Client: The target is the MsrB domain of peptide methionine sulfoxide reductase MsrA/MsrB from Vibrio cholerae serotype O1: DEQIRAKLTSLQYKVTQRDGTERPFDNEYWDNKEEGIYVDIVSGEPLFSSTDKYDSKTGWPSFTQPLNSSYIVTKDDNSLFYTRTEVRSRFADSHLGHVFNDGPAPTGLRYCMNSAAMRFIPK

The starting antibody Fv, numbered sequentially along each chain, is: VH: QVQLVQSGAEVKKPGASVKVSCKASGYLFTAFLINWVRQAPGQGLEWMGWIDSLQDKTDYAQKVQGRVTMTADTSTSTAYMDLRSLRSDDTAVYYCARSPIGSTSLFFDVWGQGTTVTVSS VL: DIVMTQTPLSLSVTPGQPASISCKSSQSLLNKYGDIVLYWYLQKPGQPPQLLIYEASYRWSGVPDRFSGSGSGTDFTLKISRVEAEDVGIYYCMQSLQKPFTFGQGTKVEIK

Backbone model:
């Protein structure tokens, strides 16, 4: 925990290690249109591709599916006034965000992710 | 542009019901809760409840529990607040306001223009 | 219920002078994520409320930098460094730490 805290900004730590959420429309990747992949900020494990990114108009980066589902773990999140499905990275166990079933076809899914939990690697 | 546009003013008698609509545009409707907040003449703001249109779930303030029904139609991006058994102290301006579901707290970033409901005999 | 208490309830300010509004909560507004769940709204005459300050201290989009928020725990302050005519209205603090979400009584700011 001390090693992770030393490597991360306070926002990155709060999001990944304390299940926080960054501000909508004021985060690094919500409007990023560059080609590349998004990896876990702690472990570097691959999470999402720009080819699956879309503008959900929510103010957070949104994806229709992960690059590889084996790097993604989901679980129920009842920590607020309503139930959500939390998305975490498999190896780093970082809090990434939440997944919803109001996404576009064909997956119908919206992976709503915190920019602070990821690092973008350009193509 | 993100907007919440509410139905027009209503005049009702005690014991009647009122249904106020709130039509959303410019954003993904299911990604935000719709809250209802009222303001009696010359008074402050009172939260009444919210609806999660994706999960079709509601949560009401205890003061109005049993008299209020909040619904939403995702095909028209419209939320509704139905308040029954009206009393004179229900006279207020009723606002809808959205809250992002992705946040770790609830706040109201966009508000409707308000709907005046007058309950008088 | 969390009681939100604002002082003063009314404030008459000479144009260009500072204004300060206090909001006190009946319990701490720090949530388990480390966020201060306190918001400030301005309701200008004849308008709905509009979000002014997010999580005690962050100005919302489009809010002039003469507005600032501060505080933690149970004590919060909204400051206007130089009051202008368009700042007239009723200022509300709100908590959403627990239901029901509650507002302060409001502070009416006017120009004298």
């Amino acid at each position: 925990d001390e090693q992770i805290r030393a490597k991360l900004t306070s926002l990155q730590y709060k999001v990944t290690q304390r299940d926080g959420t960054e501000r909508p429309f004021d985060n690094e990747y919500w409007d990023n249109k560059e080609e590349g992949i998004y990896v876990d900020i702690v472990s570097g494990e691959p999470l999402f591709s720009s080819t699956d990114k879309y503008d959900s108009k929510t103010g957070w980066p949104s994806f229709t599916q992960p690059l590889n589902s084996s790097y993604i773990v989901t679980k129920d999140d009842n920590s607020l006034f309503y139930t959500r499905t939390e998305v975490r990275s498999r190896f780093a166990d970082s809090h990434l965000g939440h997944v919803f079933n109001d996404g576009p076809a064909p997956t119908g899914l919206r992976y709503c992710m915190n920019s602070a939990a990821m690092r973008f690697i350009p193509k | 542009q993100v907007q919440l546009v509410q139905s027009g003013a209503e005049v009702k008698k005690p014991g009647a019901s009122v249904k106020v609509s709130c039509k959303a545009s410019g954003y993904l409707f299911t990604a935000f809760l719709i809250n209802w907040v009222r303001q009696a003449p010359g008074q402050g703001l009172e939260w009444m409840g919210w609806i999660d249109s994706l999960q079709d779930k509601t949560d009401y303030a205890q003061k109005v529990q049993g008299r209020v029904t909040m619904t939403a139609d995702t095909s028209t991006s419209t939320a509704y607040m139905d308040l029954r058994s009206l009393r004179s102290d229900d006279t207020a301006v009723y606002y809808c306001a959205r809250s992002p579901i992705g946040s770790t707290s609830l706040f109201f970033d966009v508000w409707g223009q308000g709907t005046t409901v007058t309950v008088s005999s | 219920d969390i009681v939100m208490t604002q002082t003063p309830l009314s404030l008459s300010v000479t144009p260009g002078q500072p204004a300060s509004i206090s909001c006190k909560s009946s319990q701490s507004l720090l949530n388990k994520y480390g966020d201060i769940v306190l918001y400030w709204y301005l309701q200008k005459p004849g308008q709905p409320p509009q979000l002014l300050i997010y999580e005690a201290s962050y100005r919302w989009s489009g809010v002039p930098d003469r507005f600032s928020g501060s505080g933690s725990g149970t004590d919060f302050t909204l400051k206007i460094s130089r009051v202008e005519a368009e700042d007239v209205g009723i200022y509300y603090c709100m908590q959403s730490l627990q239901k029901p979400f509650t507002f302060g009584q409001g502070t009416k700011v006017e120009i004298k």

Consultant: All structures and outcomes here are computed predictions about the interface, not measurements.

Client: With H: and L: marking heavy and light chain residues, and target residues unprefixed, is H:Leu28 to Asn bad news for binding?

Consultant: No, the prediction is neutral, so the start remains the current lead. In CDR-H1, leucine rests against Arg110, while asparagine only grazes it, Ser56 and Asp102. That packing seems dispensable in this design.

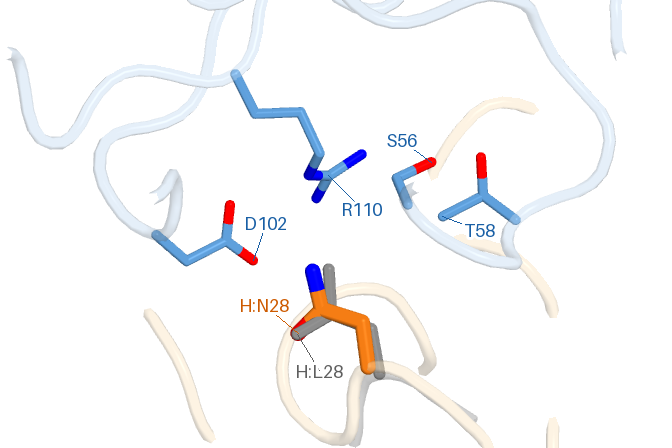
H:Leu28 to Asn near Asp102 and Arg110, with the old side chain gray, the new orange and target residues blue. Only one of the repeated predictions is pictured each time, with dashes for its possible hydrogen bonds; only those that persist from model to model count as bonds in the text.

Client: Characterise the outcome of H:Thr30 to His, H:Ala31 to Ile and H:Leu33 to Trp.

Consultant: Greatly impaired predicted binding. H:Thr30 hydrogen-bonds to Asp102, H:Ala31 lies near Thr58, and H:Leu33 leans on Tyr82. Larger side chains may crowd CDR-H1, but the design cannot be placed reliably, so the cause is uncertain.

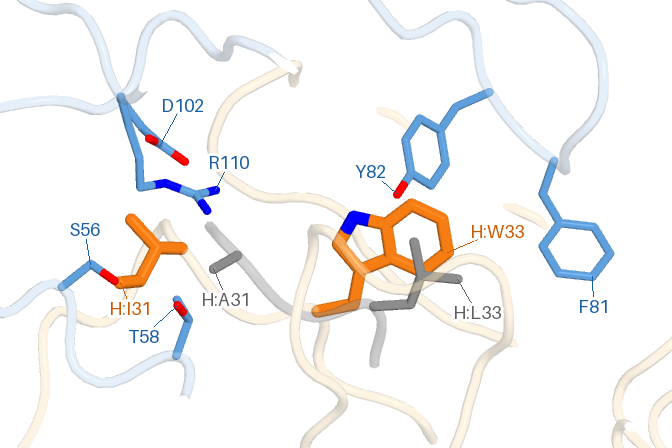
H:Ala31 to Ile and H:Leu33 to Trp, with Thr58, Tyr82 and Asp102.

Client: Do H:Ile101 to Phe, L:Asp35 to Tyr and L:Phe101 to Lys improve on the current lead?

Consultant: No, they are a large predicted step backward, with no trustworthy pose. Originally, H:Ile101 nestles against Tyr82, Arg84 and Phe100, L:Asp35 pairs with Lys14, and L:Phe101 meets Phe81. Added bulk, a lost salt bridge or charge beside a hydrophobic ring could each contribute.

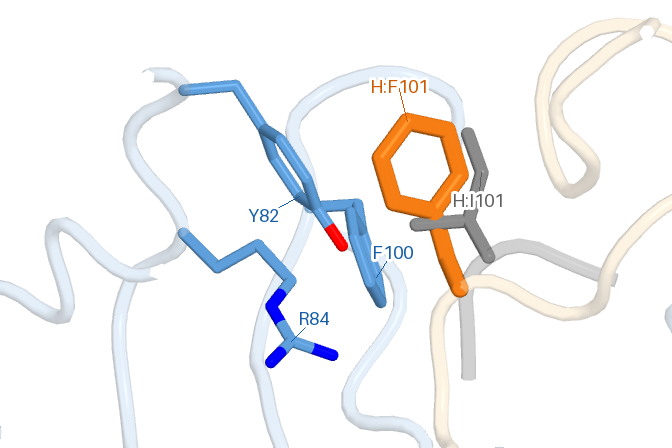
H:Ile101 to Phe, with Tyr82, Arg84 and Phe100.

Client: Any binding benefit from L:Lys99 to Met?

Consultant: No predicted benefit, no harm. Both side chains reach Phe81 from CDR-L3, suggesting that this contact needs no charge. Elsewhere, H:Trp50 loses its packing against that ring.

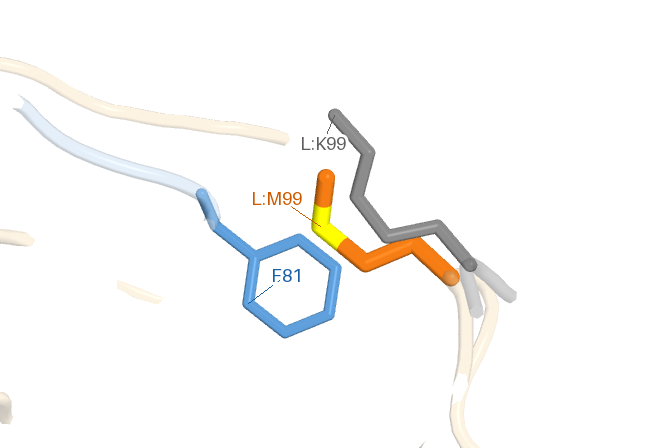
L:Lys99 to Met beside Phe81.

Client: Weaker or stronger: the binder with L:Tyr54 to Gln?

Consultant: Neither, as modelled. This framework position lies against Arg23 either way, so its ring appears optional. L:Lys99 also slips off Phe81.

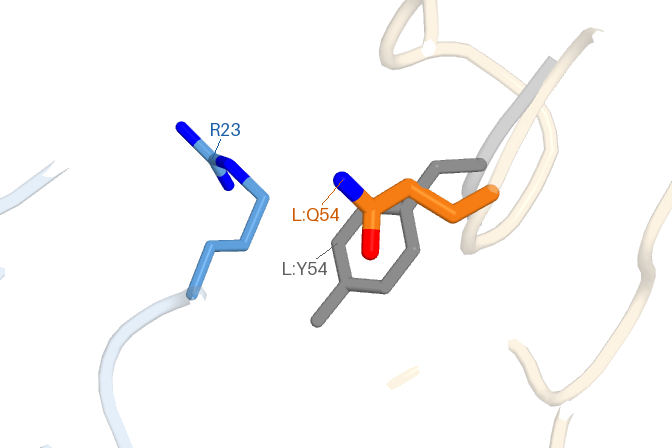
L:Tyr54 to Gln beside Arg23.

Client: Are H:Pro100 to Tyr, L:Tyr33 to Phe and L:Tyr54 to Asp harmful or helpful?

Consultant: Helpful in the prediction, and this becomes the current lead. In CDR-H3, H:Tyr100 keeps proline's contact with Trp60 and adds Pro24. In CDR-L1, L:Phe33 gives up the hydrogen bond to Ser79, keeps Asp19 and picks up Leu80. L:Asp54 turns packing against Arg23 into a salt bridge.

Elsewhere, L:Lys32 gains a hydrogen bond to Ser79's backbone, while H:Thr104 leaves Thr21 and H:Leu106 leaves Tyr82. Broader nonpolar contact and charge pairing plausibly help, but no edit can take sole credit.

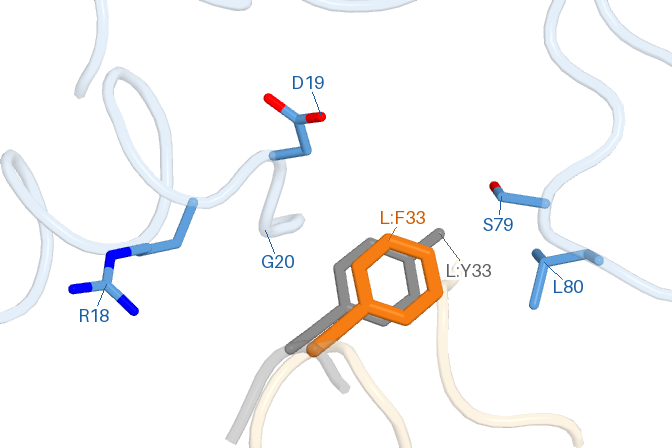
L:Tyr33 to Phe, with Asp19, Ser79 and Leu80.

Client: Are H:Ala31 to Glu, H:Gly102 to Phe and L:Phe33 to Lys bad news?

Consultant: Yes, predicted binding suffers badly, and no dependable pose emerges. H:Gly102 sits near Thr21, Trp60 and Arg84, where a ring may not fit. The other edits put charge near Asp102 and remove the ring contacting Asp19 and Leu80.

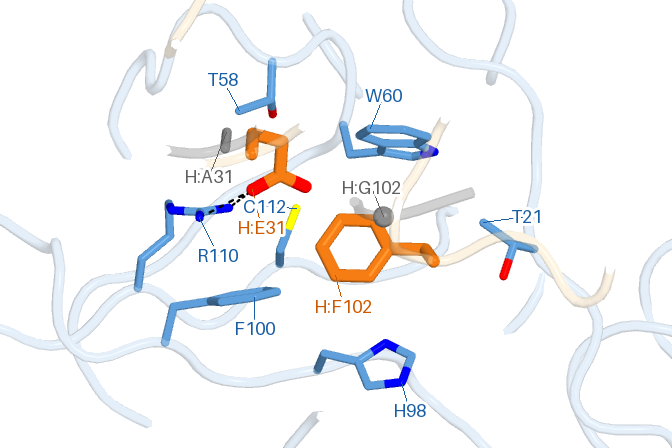
H:Gly102 to Phe and H:Ala31 to Glu, with Thr21, Thr58, Trp60 and Arg110.

Client: Characterise H:Leu28 to Asn on the current lead.

Consultant: Impaired predicted binding. Packing against Arg110 again dwindles to glancing contact, although H:Thr104 regains Thr21. The contacts don't explain why the same loss costs more here.

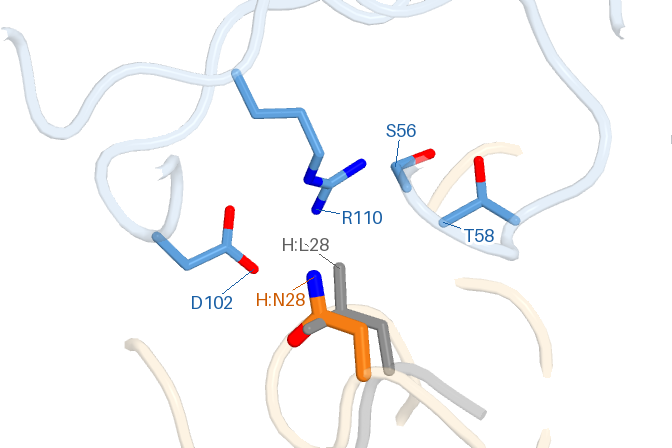
H:Leu28 to Asn, with Ser56, Asp102 and Arg110.

Client: Is the design with H:Leu54 to Phe, L:Gly34 to Asp and L:Tyr58 to Trp an improvement?

Consultant: No, it is computed to be far worse. H:Phe54 adds Asn101 to its contacts with Phe100 and Asp102, and L:Asp34 forms a new salt bridge with Arg18. However, L:Trp58, though still against Arg23, lacks tyrosine's hydrogen bond to Asp26. Packing also disappears between H:Thr30 and Asp102, and between H:Trp50 and Phe81. These losses may outweigh the gains, or the loop may need glycine's flexibility.

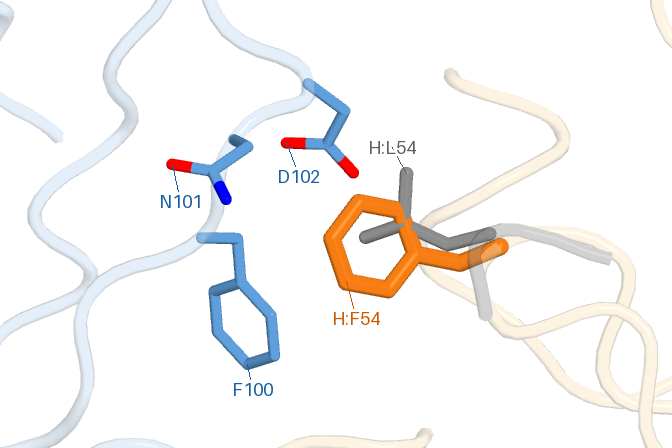
H:Leu54 to Phe, with Phe100, Asn101 and Asp102.

Client: Any benefit from H:Leu28 to His, H:Tyr100 to Phe and H:Ser103 to Phe?

Consultant: None predicted, and no harm, so the current lead stays. H:His28 keeps Arg110 and hydrogen-bonds to Asp102, H:Phe100 adds Phe25, and H:Phe103 covers Thr21 through Pro24 and Trp60, where serine offers little. H:Leu106 loses Phe81, which may offset the wider contact.

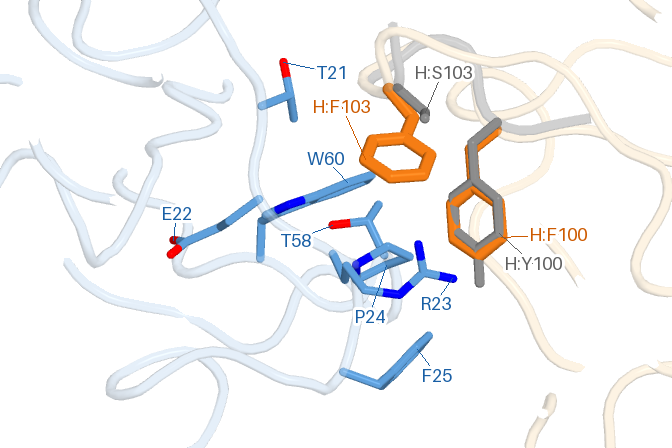
H:Ser103 to Phe and H:Tyr100 to Phe, with Thr21, Pro24, Phe25 and Trp60.

Client: Weaker or stronger with H:Ile101 to Asp?

Consultant: Weaker, as modelled. Aspartate gains a salt bridge with Arg84 but loses isoleucine's packing against Tyr82, Arg84 and Phe100, plus the backbone hydrogen bonds to Tyr82 and Arg84. This largely aromatic patch apparently values hydrophobic fit above charge pairing.

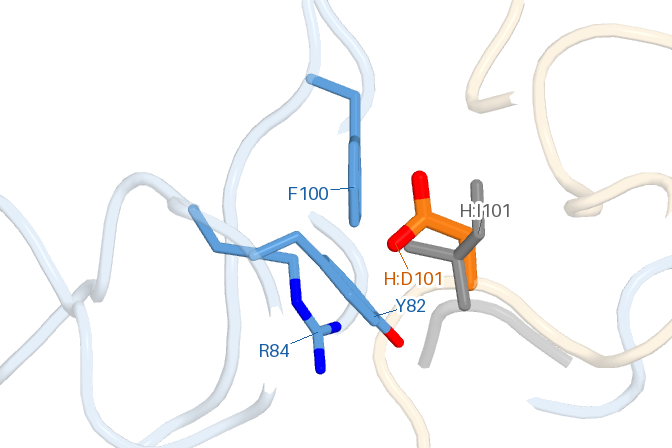
H:Ile101 to Asp, with Tyr82, Arg84 and Phe100.

Client: Are H:Leu28 to Asn and H:Leu106 to Gln harmful or helpful together?

Consultant: Neither; the prediction is roughly neutral, and they aren't kept. H:Asn28 loosens contact with Arg110, while H:Gln106 retains Phe81 and adds a hydrogen bond to Tyr82. Since the asparagine alone hurts this lead, glutamine seems to compensate, perhaps through that bond.

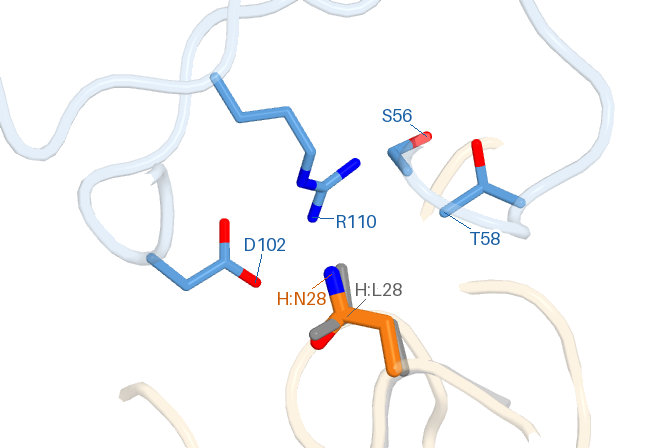
H:Leu28 to Asn near Ser56, Thr58 and Arg110.

Client: Are L:Ser96 to Phe and L:Lys99 to Val bad news?

Consultant: Yes, predicted binding suffers. L:Phe96 presses on Phe81, which serine only skims, and L:Val99 keeps lysine's contact there. But H:Ile101 loses packing against Arg84, and L:Lys32 its bond to Ser79. Extra bulk in CDR-L3 may shift neighbouring loops.

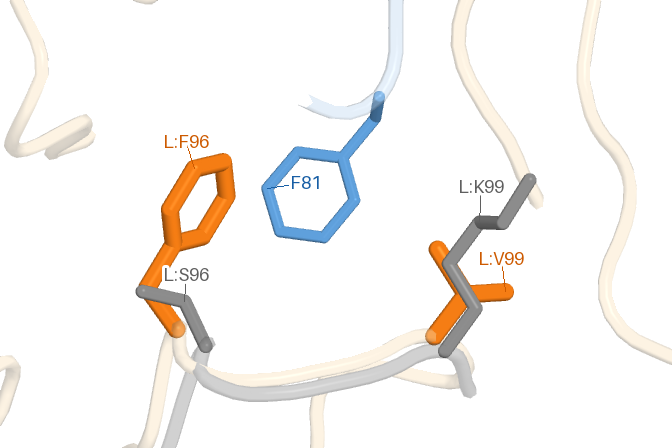
L:Ser96 to Phe and L:Lys99 to Val around Phe81.

Client: Do H:Leu28 to Asn and L:Lys99 to Leu improve on the current lead?

Consultant: Yes, a slight predicted improvement, and both carry forward. H:Asn28 again sheds packing against Arg110, while L:Leu99 holds Phe81 without lysine's charge. H:Phe107 gains Pro24, and L:Phe33 gains Ser79. Given asparagine's result alone, leucine is the likely contributor, though the neutral methionine edit suggests that removing charge isn't enough.

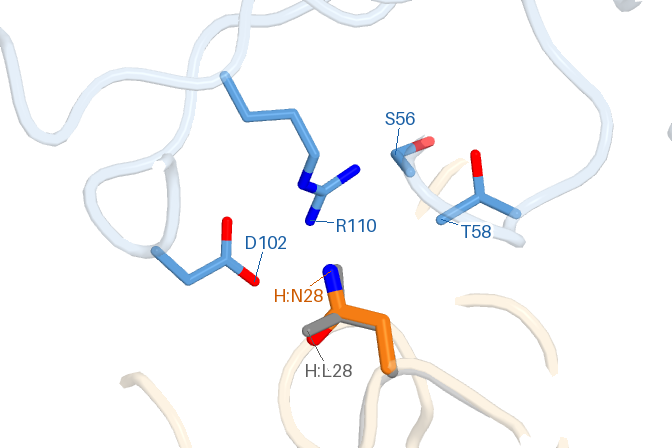
H:Leu28 to Asn beside Ser56, Asp102 and Arg110.

Client: Any benefit from H:Asp52 to Asn?

Consultant: Yes, a slight predicted benefit, making this the current lead. The edit removes a negative charge from CDR-H2, but both residues merely brush Tyr82, so the contacts don't explain the gain.

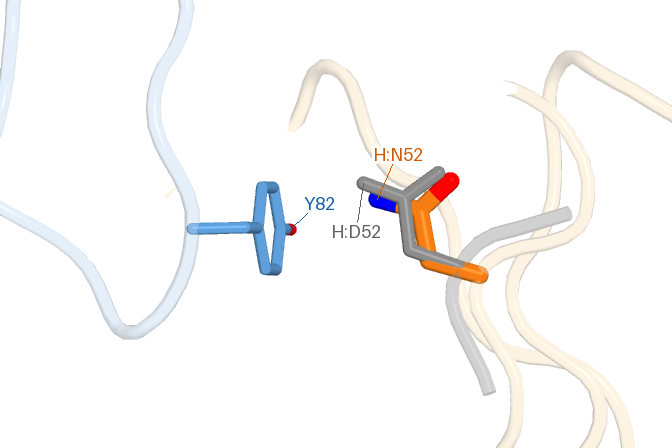
H:Asp52 to Asn beside Tyr82.

Client: Which design is best overall?

Consultant: That one, predicted to be far better than the start. It combines H:Leu28 to Asn, H:Asp52 to Asn, H:Pro100 to Tyr, L:Tyr33 to Phe, L:Tyr54 to Asp and L:Lys99 to Leu: VH: QVQLVQSGAEVKKPGASVKVSCKASGYNFTAFLINWVRQAPGQGLEWMGWINSLQDKTDYAQKVQGRVTMTADTSTSTAYMDLRSLRSDDTAVYYCARSYIGSTSLFFDVWGQGTTVTVSS VL: DIVMTQTPLSLSVTPGQPASISCKSSQSLLNKFGDIVLYWYLQKPGQPPQLLIDEASYRWSGVPDRFSGSGSGTDFTLKISRVEAEDVGIYYCMQSLQLPFTFGQGTKVEIK

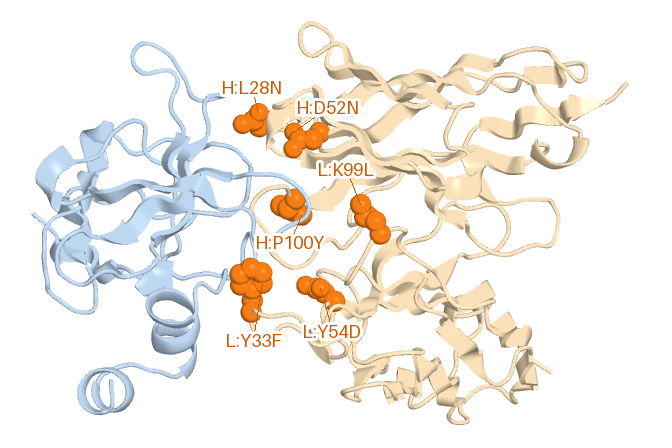
The final complex, with the target pale blue, the binder pale orange and changed side chains as orange spheres.

Client: What does this target want from a binder?

Consultant: The predictions favor hydrophobic side chains around Phe81 and Tyr82, supplied by H:Leu33, H:Trp50, H:Ile101, H:Leu106, L:Leu99 and L:Phe101, although glutamine is tolerated at H:106. They favor an aromatic ring at H:100 against Pro24, Phe25 and Trp60. Acidic residues meet the target's positive charges, L:Asp35 at Lys14 and L:Asp54 and L:Glu55 at Arg23, while H:Thr30 and L:Tyr58 hydrogen-bond to Asp102 and Asp26.

They argue against aspartate at H:101 and, less certainly because those edits come in groups, against extra bulk at H:30, H:31, H:33, H:101, H:102 or L:96. A new contact or salt bridge is not expected to pay if it displaces existing packing.